Client: Which surface does the binder cover? The target is a HicA-family addiction module toxin from the Parcubacteria group, and the binder is a nanobody.

Target: MPRFGRKVFSGEETVKILVKHFGFETVKTKGSHVKCRKEVDGRRITTIVPQHKELAPGTFLSALDLAEVTKEKFLIVANKKRK

Starting nanobody: QVQLQESGGGLVQAGGSLRLSCAASGSFSRLNVMGWYRQAPGKEREFVAGITYDGSTKYADSVKGRFTISRDNAKNTVYLQMNSLKPEDTAVYYCAVIAPGVWESGYLDPDFVAYWGQGTQVTVSS

Predicted complex (target, then binder):
Amino acid sequence: MPRFGRKVFSGEETVKILVKHFGFETVKTKGSHVKCRKEVDGRRITTIVPQHKELAPGTFLSALDLAEVTKEKFLIVANKKRK
Amino acid sequence: QVQLQESGGGLVQAGGSLRLSCAASGSFSRLNVMGWYRQAPGKEREFVAGITYDGSTKYADSVKGRFTISRDNAKNTVYLQMNSLKPEDTAVYYCAVIAPGVWESGYLDPDFVAYWGQGTQVTVSS
Repeated sequence: MPRFGRKVFSGEETVKILVKHFGFETVKTKGSHVKCRKEVDGRRITTIVPQHKELAPGTFLSALDLAEVTKEKFLIVANKKRK
Repeated sequence: QVQLQESGGGLVQAGGSLRLSCAASGSFSRLNVMGWYRQAPGKEREFVAGITYDGSTKYADSVKGRFTISRDNAKNTVYLQMNSLKPEDTAVYYCAVIAPGVWESGYLDPDFVAYWGQGTQVTVSS
């Protein structure tokens, strides 16, 4: 049966996937926000992920955009991670 | 990657004006907010002004009515027009990229700025 809803990720899930599968580290946590960073060829890639139980679509997409991770690649990895 | 280059700083007498520019280059989402922070010697970096892609703005209370932020989306450039400058405005001014979720929460803590420029010095002499 086709699904009609969208997949919605929490901030915690998003951070875990970025750290485990996309090479990020958490570098600071303050209030409801987590700053994640990775080094690629001497450049720093940084994203900020709010720790909401459900990320609004724009917030989720902006976090992935800053991380330089396409939604498609993120979802492929998230489906493999399934739990 | 986002690169931010500030320009337009300098020395000006109290009551004067300066216009800062920040050009963004590299991969850059229109979902992100651009803004300015400043840091005086011995003080914490503080929010000054920010502007969304579609033109919504916020200002620190200390600069309202004197500073105006604007944006040229075709050039990926943000401007800060600073009028009626005071010695208290003396600082290094940093261009910043702010994620929409951080912006919408009102949590403009500099620790959660995604990218910084290198800064431009503004010195206001009395």

Consultant: It covers a lysine-rich stretch of strands, including the target's Lys28, Lys30, His33 and Ile48, and a helix carrying Ser62, Asp65 and Leu66. Numbering runs sequentially along each chain rather than following an antibody scheme. All the structures and binding effects here are computed, not measured.

Client: The binder's Phe28, in CDR1, has no steady contact with the target. Is the binder improved by F28I?

Consultant: It appears not; predicted binding hardly changes. Isoleucine only grazes the target's Asp65, and although the binder's Tyr107 now meets the target's Lys30, the starting sequence remains the working design.

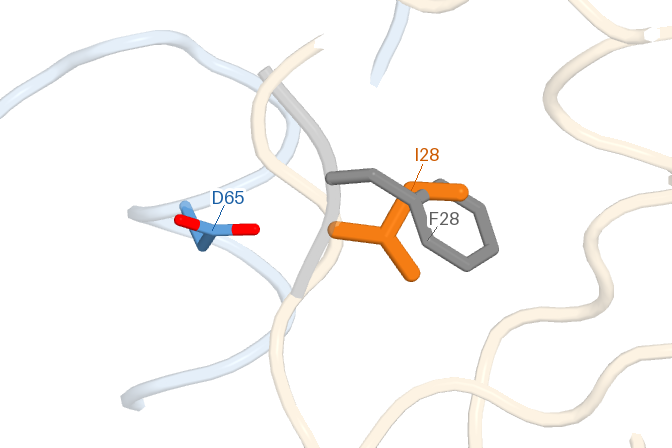
F28I beside the target's Asp65, with the old side chain gray, the new one orange and target residues blue. These views use one predicted model apiece and draw its polar contacts as dashes; some don't hold up in repeat predictions, and the text doesn't count them.

Client: In CDR3, Asp109 forms a salt bridge with the target's Lys30, and Phe112 rests on its Lys28, Lys30, His33 and Ile48. Could you check whether D109N+F112R makes a stronger partner?

Consultant: No, a weaker one is predicted, with no reliable pose. Removing a negative charge and adding a positive one probably suits these lysines poorly, though neither replacement can be blamed individually.

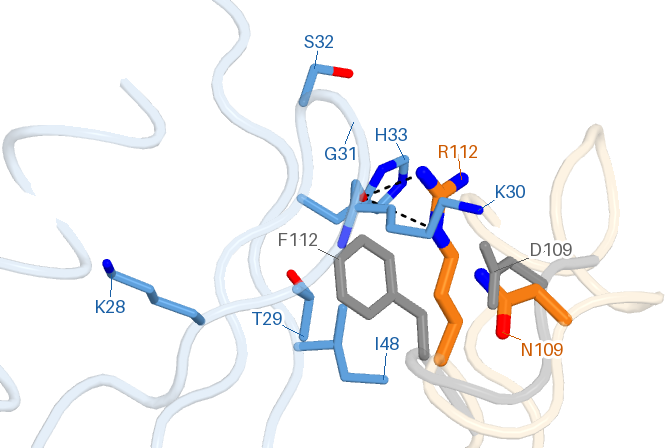
D109N+F112R near the target's Lys28, Lys30, His33 and Ile48.

Client: Val97, at the base of CDR3, just brushes the target's Leu66. Does V97Y reduce the binder's hold?

Consultant: Yes, the predicted hold is reduced. The model cannot place this variant confidently, so I can only infer that tyrosine is too bulky there.

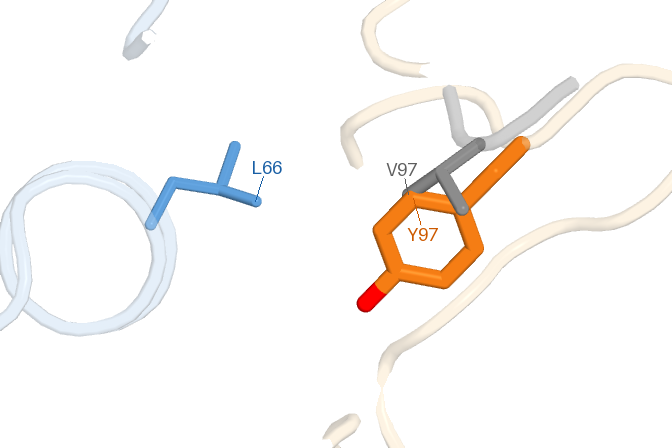
V97Y next to the target's Leu66.

Client: Pro100 in CDR3 lies against the target's Ser62. Is P100M bad news for binding?

Consultant: No, it's very good news in the predictions, and becomes the working design. Met100 makes a backbone hydrogen bond to Ser62, plausibly because methionine has the amide hydrogen that proline lacks. The binder's Leu31, Asn32 and Glu104 gain contacts with the target's Leu61, Asp65 and Thr59, respectively, while its Ser29 and Tyr115 each lose a hydrogen bond.

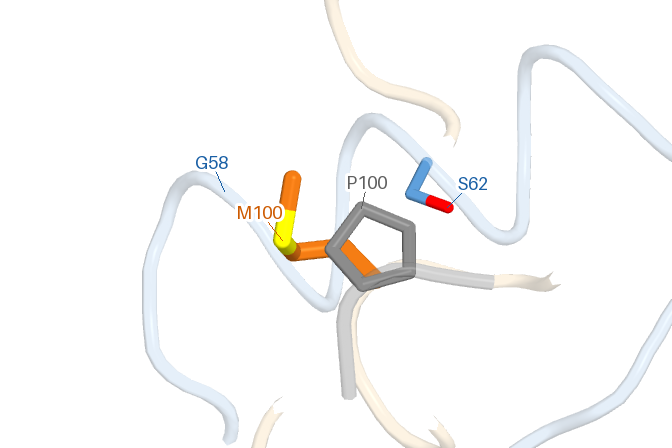
P100M with the target's Gly58 and Ser62.

Client: Its CDR3 neighbor Ala99 sits against the target's Ile48. Quick sanity check on A99L: gain, loss, or wash?

Consultant: A large predicted loss, leaving no trustworthy pose. Leucine probably needs more room than the space between the target's strand and helix allows.

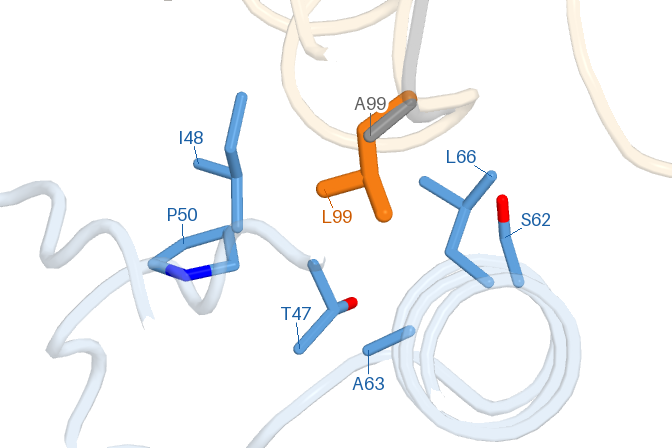
A99L among the target's Ile48, Pro50, Ser62 and Leu66.

Client: Thr52 in CDR2 makes no lasting contact, while Met100 has that backbone bond to the target's Ser62. Would T52S+M100P likely compromise the hold?

Consultant: Yes, severely, according to the model, which finds no convincing pose. Restoring proline undoes the earlier beneficial replacement and probably explains the drop, although serine's share is unknown.

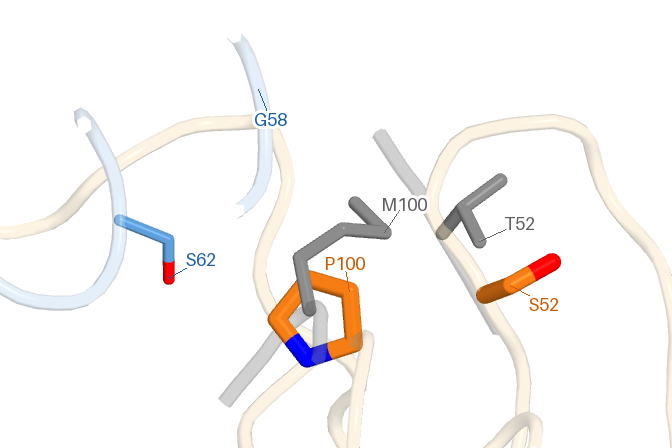
T52S+M100P, shown with the target's Gly58 and Ser62.

Client: In CDR3, Val102 touches the target's Ile48, and Phe112 covers its Lys30, His33, Lys35 and Ile48. Is the binder improved by V102L+F112D?

Consultant: It appears not; computed binding stays about level, so the working design stands. Leu102 reaches both His33 and Ile48, while Asp112 forms a salt bridge with Lys30 and a hydrogen bond with His33. These contacts may compensate for the missing aromatic ring.

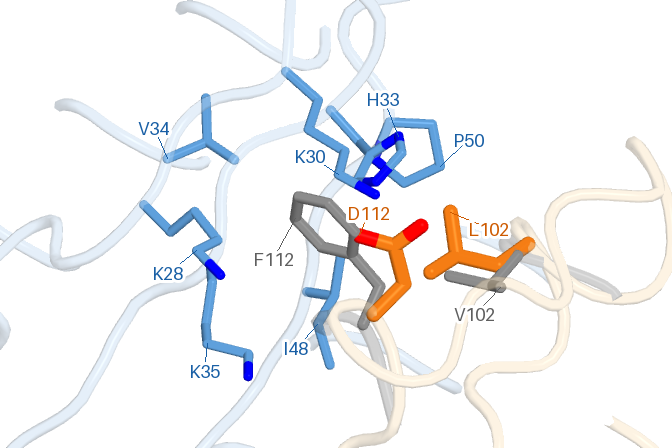
V102L+F112D with the target's Lys30, His33, Lys35 and Ile48.

Client: Also in CDR3, Ser105 scarcely reaches the target's His33, and Pro110 has no stable contact. Could you check whether S105D+P110D makes a stronger partner?

Consultant: Yes, a stronger one is predicted, and both replacements join the working design. Asp105 hydrogen-bonds to the target's His33 and His52, and the binder's Tyr107 settles against His33. Asp110 still makes no steady contact. A carboxylate suits those histidines, but Asp110 could also help through charge or loop shape, so the credit stays shared.

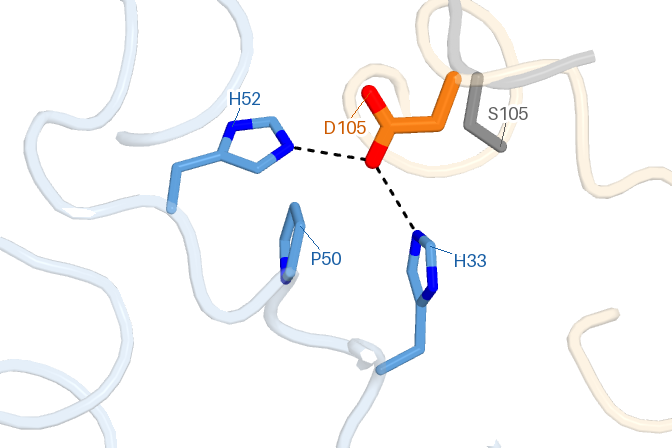
S105D with the target's His33, Pro50 and His52.

Client: In CDR1, Phe28 stays clear of the target, while Leu31 lies on the target's Leu61, Ser62 and Asp65. Does F28I+L31Y reduce the hold?

Consultant: Yes, the modelled hold is reduced. Ile28 makes no steady contact; Tyr31 keeps Leu61 and Ser62, adding a backbone hydrogen bond to the latter, but loses Asp65. Since F28I alone was neutral earlier, I suspect tyrosine fits the helix less well than leucine.

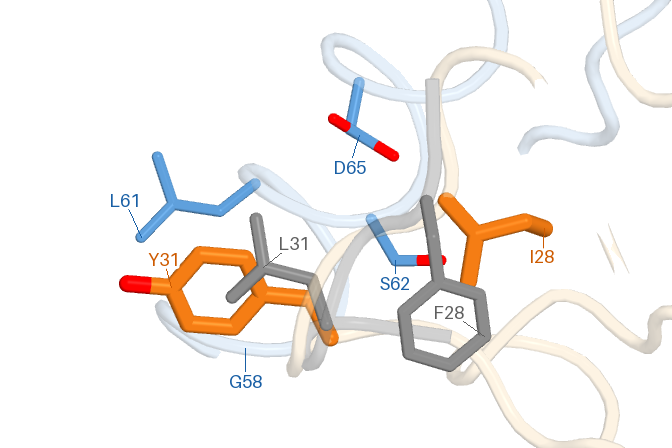
F28I+L31Y near the target's Leu61, Ser62 and Asp65.

Client: Asn32 in CDR1 hydrogen-bonds to the target's Ser62 and Asp65 and touches its Leu66. Is N32R bad news?

Consultant: Yes, it's bad news for predicted binding. Arginine keeps Leu66 and makes a salt bridge with Asp65, but the Ser62 bond goes, and the binder's Met100 leaves the target's Gly58. Compact asparagine seems better at joining two points on the helix.

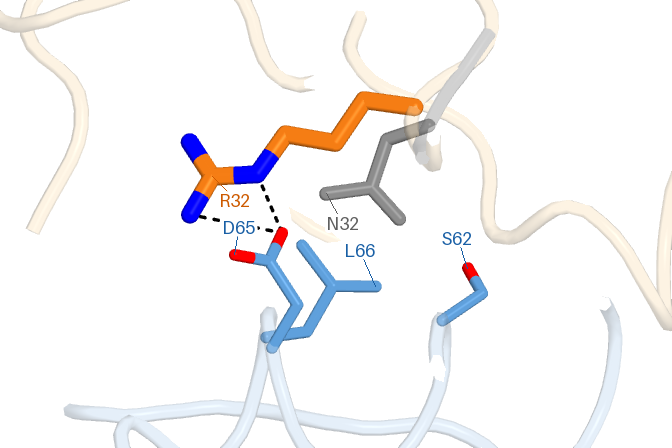
N32R with the target's Ser62, Asp65 and Leu66.

Client: Ser29 in CDR1 touches and hydrogen-bonds to the target's Asp65. Quick check on S29L: gain, loss, or wash?

Consultant: A predicted wash, and serine stays. Leucine has no steady contact, and the binder's Leu31 slips off the target's Ser62, suggesting these contacts contribute little.

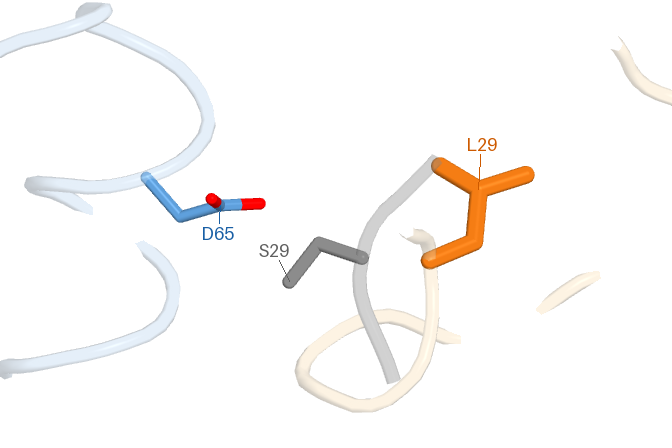
S29L beside the target's Asp65.

Client: Val102 touches the target's Ile48. Asp111, also in CDR3, forms salt bridges with the target's Lys28 and Lys30 and a backbone hydrogen bond to its Lys35. Would V102L+D111Y likely compromise the hold?

Consultant: Yes, the prediction is far worse. Leu102 adds the target's His33, and Tyr111 spreads over its Lys28, Thr29, Lys30 and Lys35 with extra hydrogen bonds to the backbone, yet both salt bridges vanish. V102L was tolerated in an earlier pair, so the lost charge is the likelier cause, despite the added contacts.

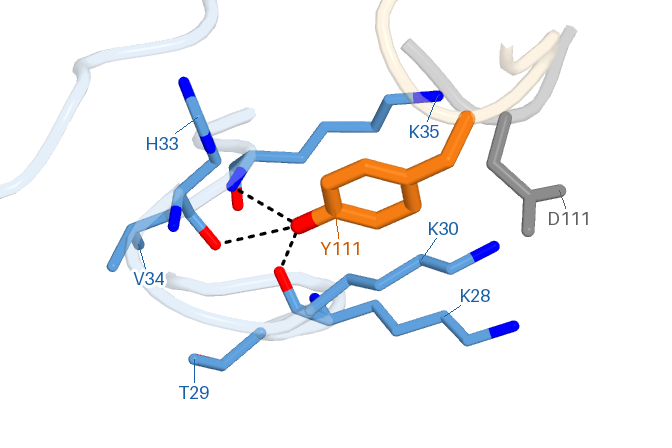
D111Y with the target's Lys28, Lys30, His33 and Lys35.

Client: Leu108 in CDR3 has no regular contact with the target. Is the binder improved by L108F?

Consultant: It appears so, and this predicted gain enters the working design. Phe108 makes no steady contact either, and the binder's Asp111 loses its salt bridge to the target's Lys30. The contacts don't explain the gain; the ring might steady the loop.

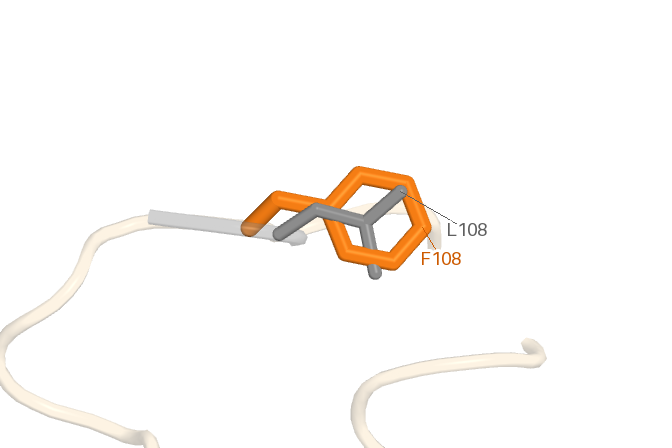
L108F, with no target residue close enough to be drawn.

Client: Met34 in CDR1 also lacks steady target contacts. Could you check whether M34I makes a stronger partner?

Consultant: No, an equivalent one is predicted, so methionine stays. Isoleucine likewise sits away from the interface, where this hydrophobic exchange seems to matter little.

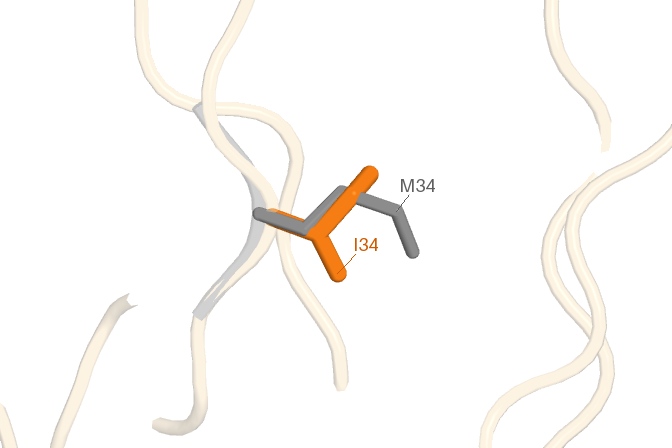
M34I, with no target residue near enough to show.

Client: Ala99 now lightly touches the target's Ile48, Ser62 and Leu66. Does A99T reduce the hold?

Consultant: Yes, the computed hold weakens. Threonine presses against Ile48, and a few contacts appear elsewhere, but the binder's Met100 loses the target's Gly58 and Thr59, and its Ala114 loses the target's Leu66. Even a modest enlargement seems to displace the loop.

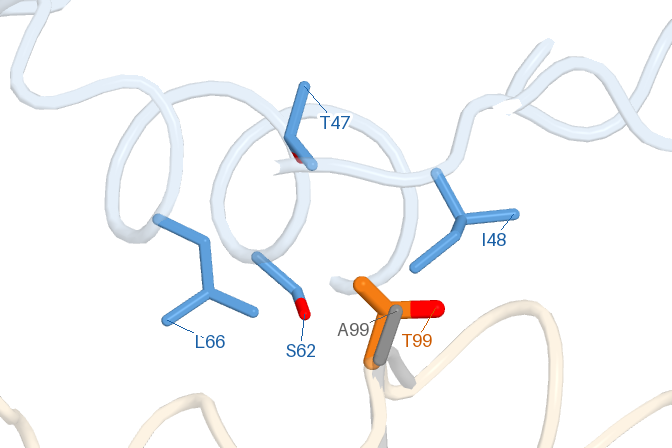
A99T among the target's Ile48, Ser62 and Leu66.

Client: With alanine still in that spot, is A99N bad news?

Consultant: Yes, very bad news in the predictions. Asparagine hydrogen-bonds to the target's Ser62, but Met100 again loses Gly58 and Thr59, and the binder's Phe112 leaves the target's Lys35. Leucine, threonine and asparagine all do worse than alanine, which points to size as the constraint.

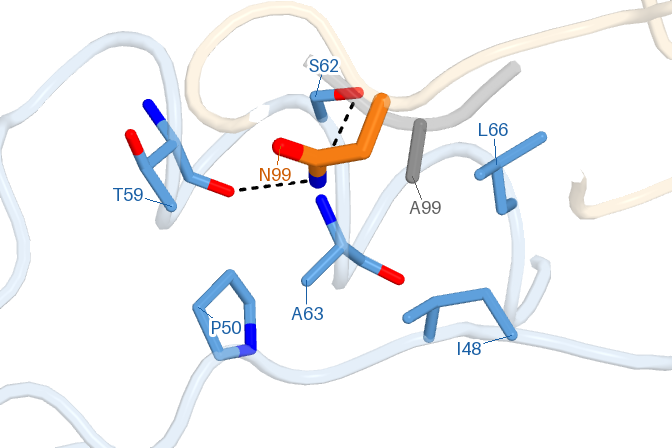
A99N among the target's Ile48, Thr59, Ser62 and Leu66.

Client: Asp111 now rests on the target's Lys28, forms a salt bridge with it, and keeps its backbone bond to Lys35. Quick check on D111E: gain, loss, or wash?

Consultant: A wash in the model, so aspartate stays. Glutamate preserves the salt bridge and backbone bond, though not the packing on Lys28. Charge appears to matter more here than exact length.

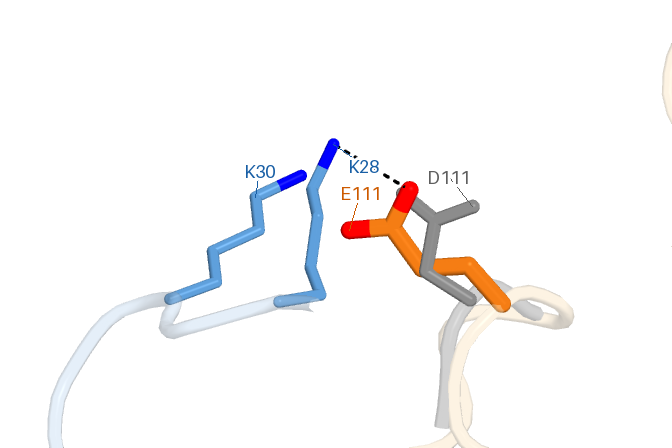
D111E with the target's Lys28 and Lys30.

Client: Ser29 now simply rests against the target's Asp65. Would S29N likely compromise the hold?

Consultant: Yes, the hold is expected to weaken. Asparagine hydrogen-bonds to Asp65, so the contacts don't account for the loss, and with leucine tolerated earlier, size alone is an unlikely explanation.

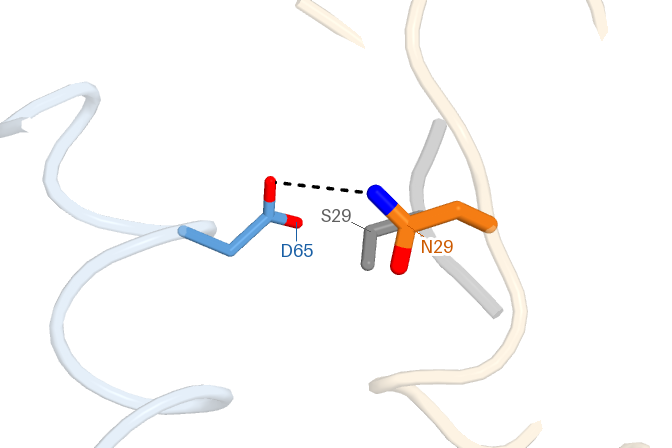
S29N beside the target's Asp65.

Client: Which design is best overall?

Consultant: The one carrying P100M+S105D+L108F+P110D. Its predicted binding is far better than the starting nanobody's, and its interface is modelled with confidence.

Final design: QVQLQESGGGLVQAGGSLRLSCAASGSFSRLNVMGWYRQAPGKEREFVAGITYDGSTKYADSVKGRFTISRDNAKNTVYLQMNSLKPEDTAVYYCAVIAMGVWEDGYFDDDFVAYWGQGTQVTVSS

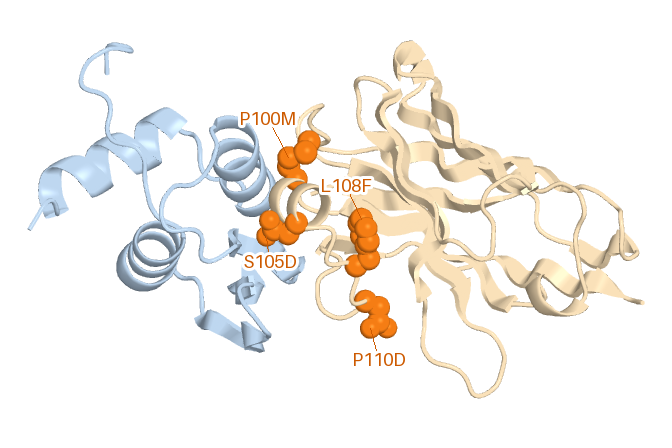
The whole final complex, with the target pale blue, the binder pale orange and the side chains that differ from the start as orange spheres.

Client: So what does this target want from a binder?

Consultant: Along the target's helix, the predictions favor methionine over proline at binder position 100, with its backbone free to bond to the target's Ser62, alongside a small Ala99. They also favor the binder's Leu31 against the target's Leu61 and its Asn32 linking the target's Ser62 and Asp65.

Across the strands and nearby loops, they favor acidic side chains: Asp or Glu at binder position 111 for the target's Lys28, Asp109 for its Lys30, and Asp105, introduced together with Asp110, for its His33 and His52. The binder's Phe112 covers much of this surface, though aspartate is tolerated there when paired with Leu102. Phe108 is favored without any steady target contact.

The predictions argue against enlarging binder position 99, against tyrosine at 97 and probably 31, arginine at 32 and asparagine at 29, and against making CDR3 less negative opposite the target's lysines. Above all, they favor a close fit and complementary charge over an extra hydrogen bond or broader contact.